# Tuning a minibinder against a DUF5615 protein

An arginine on one helix of our target offers two kinds of chemistry at once: a positive tip that can pair with an acid, and a long hydrocarbon stem that can lie against oily side chains. The target is a DUF5615 domain-containing protein from Runella, and our partner for it is a 63-residue minibinder.

Target sequence: MKFLLDENLPSYYSEVFCIDKNHEGFHVSDYGLTNTPDDVIRVFAQANGFTIVTFDLDFSRLAALNNEAKPSVLTFRTSKMSKTFLKSFVENHLSELLPYLETGATVTVDDRKIRIKQLPF

Starting binder: GPSSVDVGDSPEDVRNSRAIVRFLRRHRRIKSPMLDELLDLFLMGHMREAMAALAAAQRRFGQ

The two are predicted to dock like this:
């Protein structure tokens, strides 16, 4: 699965998703998509088979108002974010999320819970 | 870190999600902090609060 990190996450966090031949991590800066409207990034992610990874609700809001299953969106709303936290999250939780992300979902992570909502709504 | 995974796929959760999203899409041209809060509560999975906010929004803007 390919993951596209939004500009509110450091670009080097993308390497956390490069676990094996099955997953790849990228940052919007890898494609010259910094300072780009969120809807343009959404369309790019959909066309290129990315799951969007972000630290705000903007892409999930677009998904809620859109009638399509893709792109999937993984949103972190945790009190803290670090590369160590993200690496631990991927190691402990990514495998159980993959079936939902592959078919289309918004996944929201806070300090207590991971919430999965299947797309389209 | 998070200790549980919530998949809102029960018949009740599906009905409630559809009601919220249908309402928000119907009223998408209205600029209101009330509708913004409803959407954020829904996305964060605060469903009890989202259903209360939906009821309040329906009283304000109609069904």

All the structures and binding effects we discuss come from a prediction model, and none from an experiment.

That arginine is target R61, and the binder's second helix lies across it. The binder's first helix reaches target L65 and F121, while a short binder strand pairs with the target strand carrying I114 and I116. We compare each trial with the parent, the best design up to that point.

## The paired strands and the helices

Trial 1 is S4E, in the binder's strand, where the serine makes a backbone hydrogen bond with target I114. Predicted binding is essentially unchanged. Glutamate keeps the same bond, which needs no particular side chain, and we leave the parent as it is.

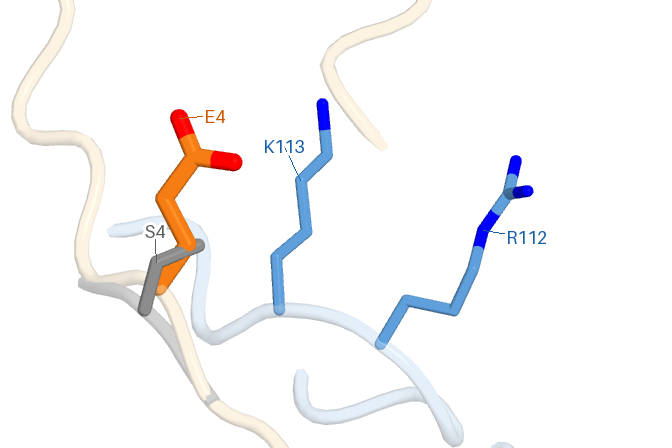
S4E near target R112 and K113, with the old side chain in gray, the new one in orange and target residues in blue. These views use one predicted model apiece and draw its polar contacts as dashes; the text goes by what most predictions agree on, which may be fewer bonds.

Trial 2 brings L39Q to the second helix, where the leucine rests against target R61. This is predicted to impair binding, so we drop it. Glutamine still touches R61 and hydrogen-bonds to its backbone, but binder M44 loses a bond to target R115. The new polar contact probably compensates poorly for the lost hydrophobic surface.

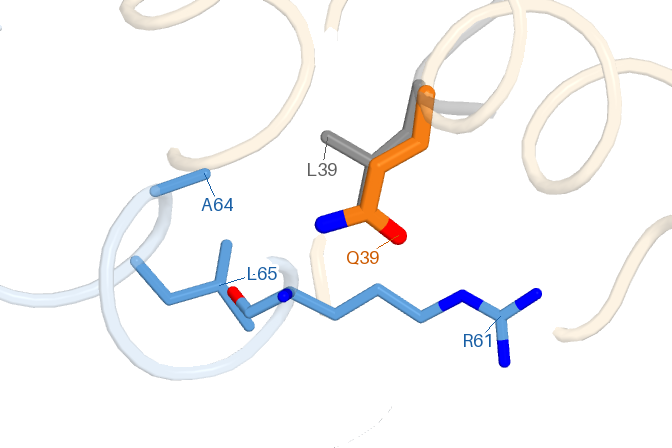
L39Q beside target R61, A64 and L65.

In trial 3, S3A changes a loop residue whose backbone bonds to that of target R112. Expected affinity holds level, and the parent stays. Alanine preserves the bond, suggesting that the serine hydroxyl contributes little.

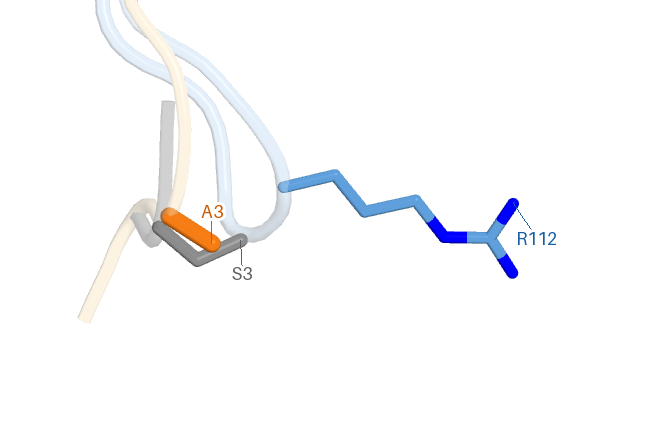
S3A next to target R112.

Trial 4 is R25F, on the first helix. The arginine hydrogen-bonds to the backbone of target A64 and N66 and leans on L65. By the model, the variant is about as likely to bind, and we set it aside. Phenylalanine gives up those bonds and only grazes L65, so they seem dispensable.

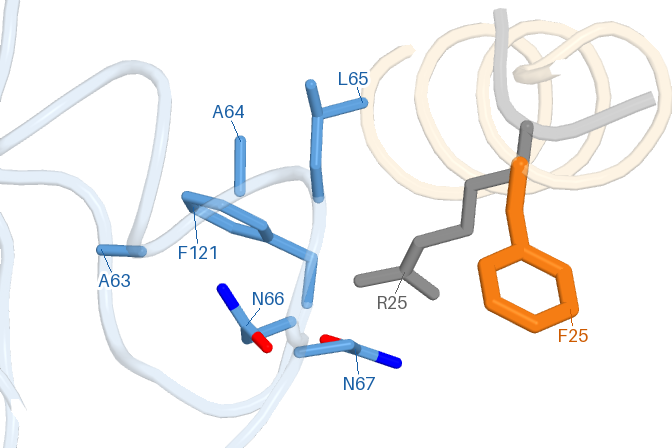
R25F with target A63 through N67 and F121.

Trial 5, G1Q, replaces a terminal glycine that just brushes target F85 and D111. Predicted binding hardly moves, and the parent remains. Glutamine bonds to the backbone of F85 and lies against F85, S88 and F89, while binder V7 loses target I116. Extra contacts at a chain end, which is often mobile, may be worth little.

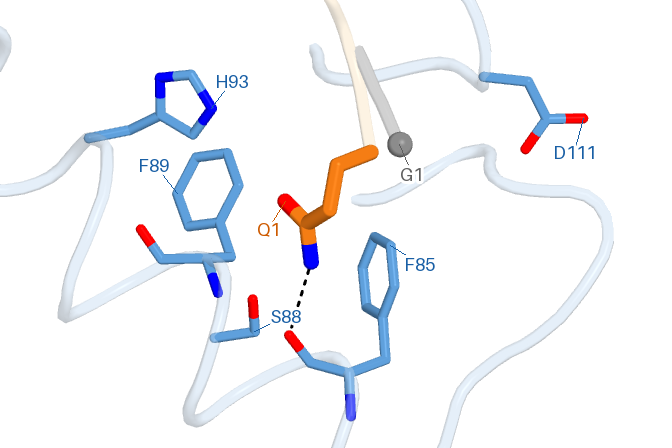
G1Q among target F85, S88, F89, H93 and D111.

Trial 6 is G8E, just past the binder's strand, where glycine makes only glancing contact with target I116. The change is predicted to improve binding greatly, and it enters the parent. Glutamate forms a salt bridge with target K117 and a backbone hydrogen bond with I116, and binder F42 gains a bond to K117. The likely explanation is that an acid complements this basic stretch, while replacing flexible glycine helps extend the strand pairing.

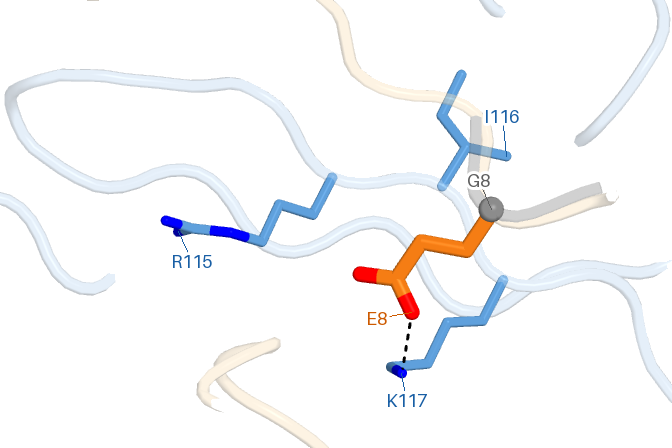
G8E alongside target R115, I116 and K117.

## The surface around target S60 and R61

Trial 7 combines S3N, R28L and L43Q. Binder S3 bonds to the backbone of target R112, R28 to that of L65, and L43 sits against S60 and R61 with a backbone bond to T108. Together the changes are expected to reduce affinity, and we discard them. N3 keeps the backbone pairing, L28 trades its bond for nonpolar contact with L65, and Q43 touches L57 and hydrogen-bonds to S60 but leaves R61. A polar amide may suit this spot poorly, though the other changes could share the blame.

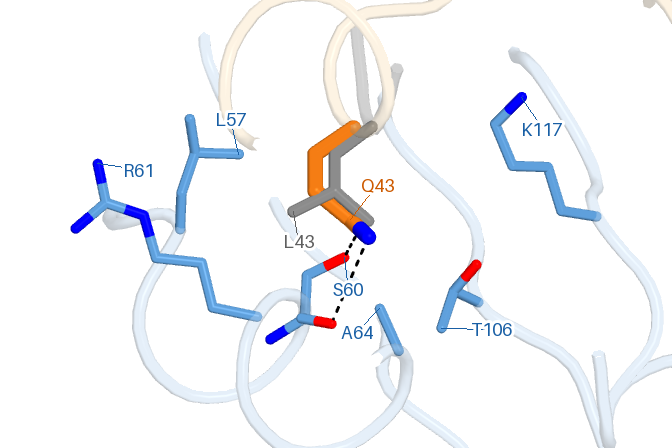
L43Q with target L57, S60, R61, A64, T106 and K117.

Trial 8 makes L43F alone, replacing that same leucine beside target S60 and R61. The model finds binding neither more nor less likely, so the parent keeps leucine. The ring reaches farther, adding target L57, T106 and F121, but neighboring binder M44 loses L57 and T108. Gain and loss may simply cancel.

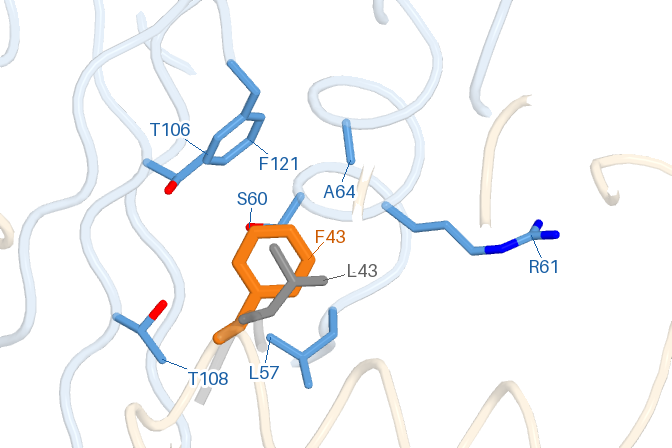
L43F surrounded by target L57, S60, R61, A64, T106, T108 and F121.

Trial 9 pairs L43F with D40E. The leucine again starts against target S60 and R61, while the aspartate touches L57 and forms a salt bridge with R61. Expected affinity is about the same, and neither change is kept. The ring spreads as before, and the longer acid switches to target R77, apparently exchanging one salt bridge for a comparable one.

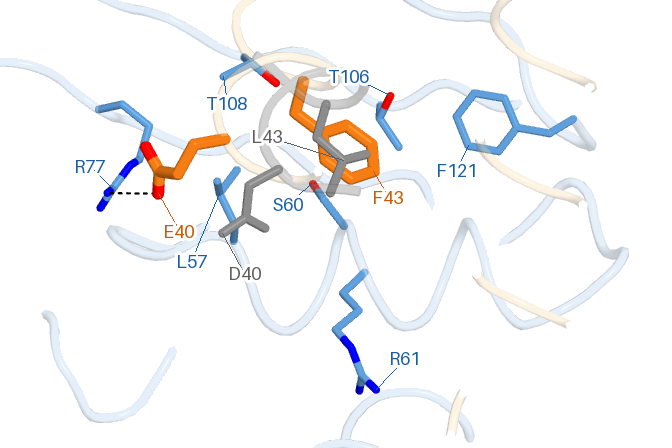
L43F and D40E with target L57, S60, R61, R77, T106, T108 and F121.

## Along the strand and across the helical face

Trial 10 tests S4E on the parent that carries E8; the serine's backbone still bonds to target I114. We see no appreciable change in predicted binding, and the parent stands. Glutamate retains that bond and now touches target K113, but forms no salt bridge, which may be why the added charge achieves little.

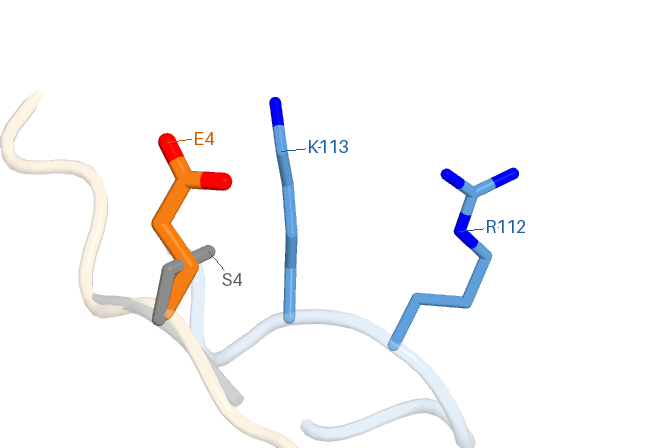
S4E beside target R112 and K113.

Trial 11 brings together G1Q, D6I and L39W. Binder G1 skims target F85 and D111, D6 pairs through its backbone with I114 and I116, and L39 rests on R61. This design is more likely to bind, by the model, and all three changes go into the parent.

Tryptophan covers target R61, A64 and L65, while Q1 only brushes S88. I6 lies against E96, I114 and I116, and binder V5 and V7 now make backbone bonds with I114, so the strand appears to have slipped by one residue. Binder P2 loses target V109, K113 and I114. Greater hydrophobic burial by W39 and I6 is a plausible source of the gain, but we cannot separate their contributions.

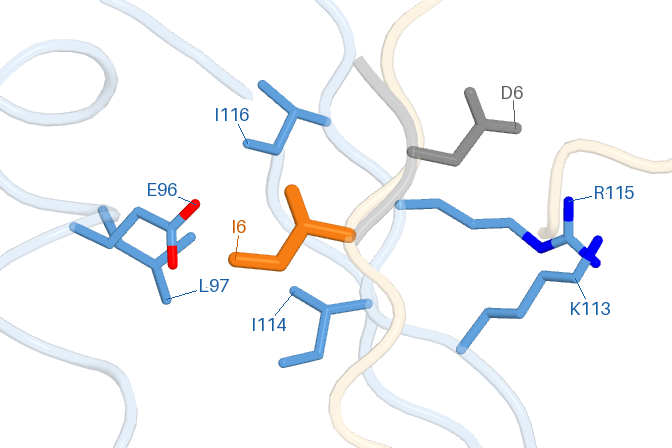
D6I with target E96, L97 and K113 through I116.

Trial 12 consists of S17D, D36W and L43A. Binder S17 hydrogen-bonds to target K117, D36 has a salt bridge with R61, and L43 contacts L57, S60 and R61. The combination is expected to reduce affinity sharply, and we reject it. D17 gains a salt bridge with K117, but W36 finds no lasting partner, and of the leucine's side-chain contacts A43 keeps only L57. Hollowing out this patch and removing an acid beside R61 could each be costly.

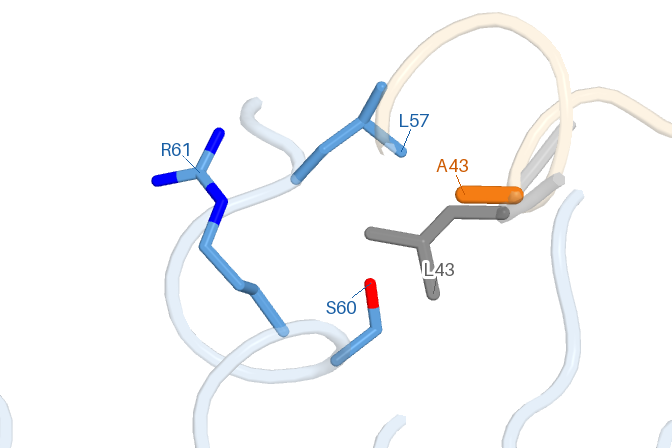
L43A facing target L57, S60 and R61.

Trial 13 combines S4E and L43F. In this parent, the serine only grazes target H93, and the leucine meets L57, S60 and R61. The pair is predicted to improve binding, and we carry both forward.

E4 makes backbone bonds with target R112 and I114, and the strand seems to return to its original alignment. Binder Q1 settles against target F85 and S88. F43 keeps the leucine's partners and adds T106, K117 and F121. Each change was neutral in earlier parents, so the benefit probably depends on their combination or on the changes accumulated around them.

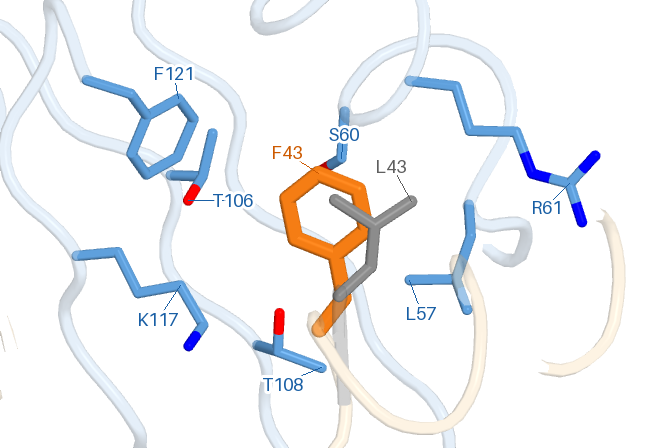
L43F amid target L57, S60, R61, T106, T108, K117 and F121.

## The edge at target R115 and K117, and its neighbors

Trial 14 makes P2S, E8D and F43Y. Binder P2 nestles among target F89, V109 and R112 through I114, E8 has salt bridges with R115 and K117, and F43 spans the surface from L57 to F121. By the model, this variant is much less likely to bind, so the parent is retained.

D8 preserves the glutamate's contacts, but S2 merely skims target D111 and R112, and binder Q1 loses much of its hold. Y43 bonds to the backbone of S60 while losing F121 and the backbone bond to T108. The contacts cast suspicion on the lost proline and the added hydroxyl, although neither is tested alone.

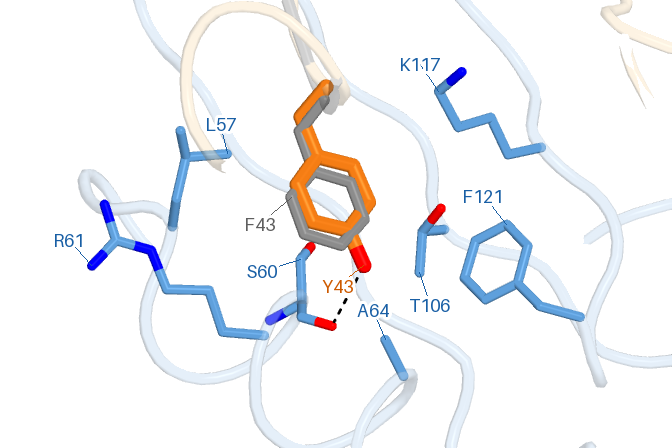
F43Y with target L57, S60, R61, A64, T106, K117 and F121.

In trial 15 we have E8R and R28F. The glutamate bridges target R115 and K117 and pairs with the backbone of I116, while binder R28 touches L65. These changes are predicted to impair binding and are left behind. R8 turns toward target Y100 and I116, giving up the salt bridges and the backbone bond, and F28 scarcely reaches L65. The strand seems to slip again, plausibly because a positive side chain is repelled by this basic edge.

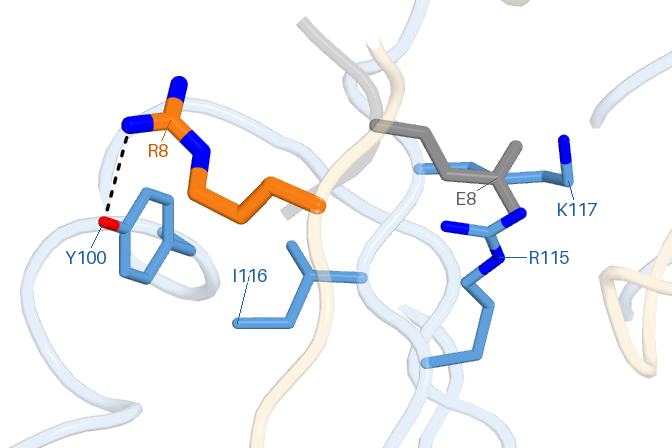
E8R with target Y100, R115, I116 and K117.

Trial 16 joins E8R with S17R and R18S. Binder E8 starts with the same salt bridges, S17 lightly touches target K117 and F121, and R18 grazes F121. Affinity is expected to fall, and we keep the parent. R8 again turns to Y100, R17 lies against F121, and S18 makes no sustained contact. Seeing the charge reversal in both impaired variants strengthens the inference that position 8 needs an acid.

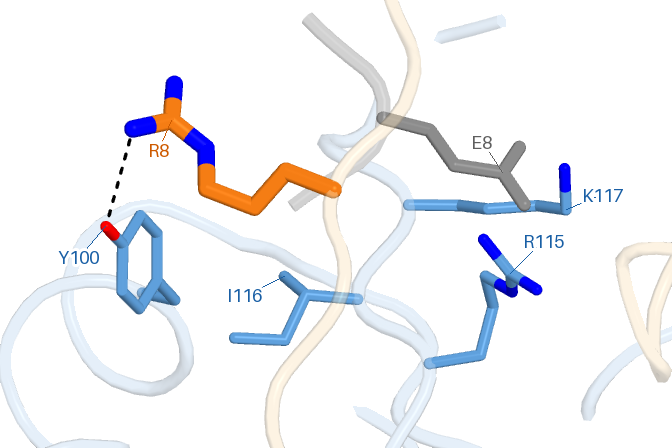
E8R near target Y100 and R115 through K117.

Trial 17 is V7I with L24K. The valine sits against target Y100 and I116, and the leucine just reaches L65. The model rates this design less likely to bind, and the parent stays. I7 keeps Y100 but loses I116, K24 remains marginal, and binder D36 loses its salt bridge with target R61. Isoleucine may fit less well, or lysine may disturb the binder's helices; the contacts do not settle it.

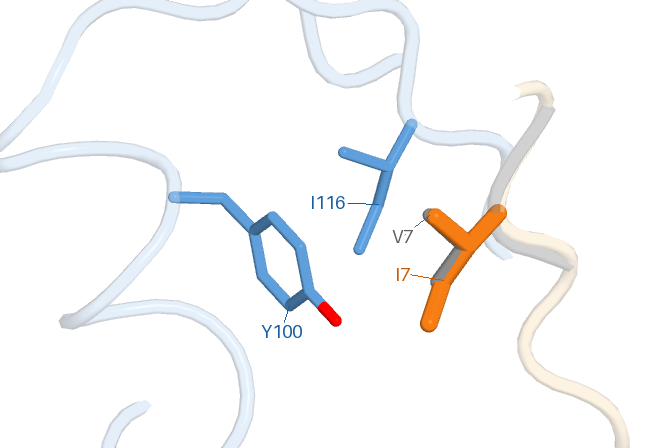
V7I against target Y100 and I116.

## The whole interface

Our best design comes from trial 13 and carries G1Q, S4E, D6I, G8E, L39W and L43F. It is predicted to bind far better than the starting design, and the model is confident in its interface.

Final binder: QPSEVIVEDSPEDVRNSRAIVRFLRRHRRIKSPMLDELWDLFFMGHMREAMAALAAAQRRFGQ

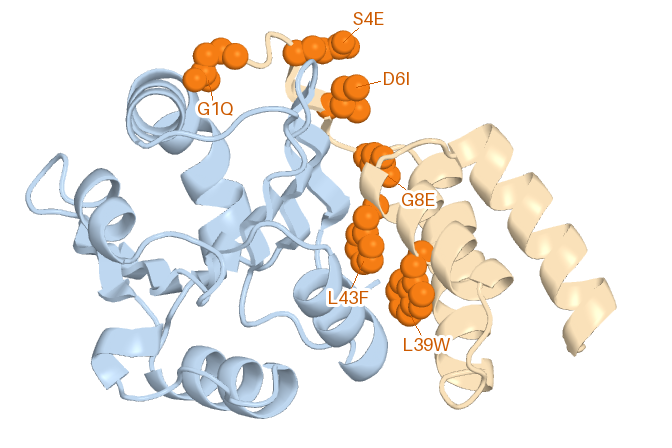
The final complex, with the target in pale blue, the binder in pale orange and side chains that differ from the start as orange spheres.

So what does this target want? The predictions favor a binder strand paired with target R112 through I116, followed by an acid at binder position 8 to meet R115 and K117. Glutamate there has the clearest support of any single change. On the target's hydrophobic side, the favored arrangement puts binder P2 by F89, V5 by I114 and I116, and V7 by Y100.

Around target R61, the predictions favor large hydrophobic side chains with acids nearby: binder W39 over A64 and L65, F43 between L57 and F121, and D36 and D40 meeting the arginine's charge. Binder positions 1, 3 and 25 appear more tolerant.

The predictions argue against glutamine at binder position 39. With less certainty, since these changes came in groups, they also discourage a positive charge at 8, a small or polar side chain at 43, and the loss of P2 or D36.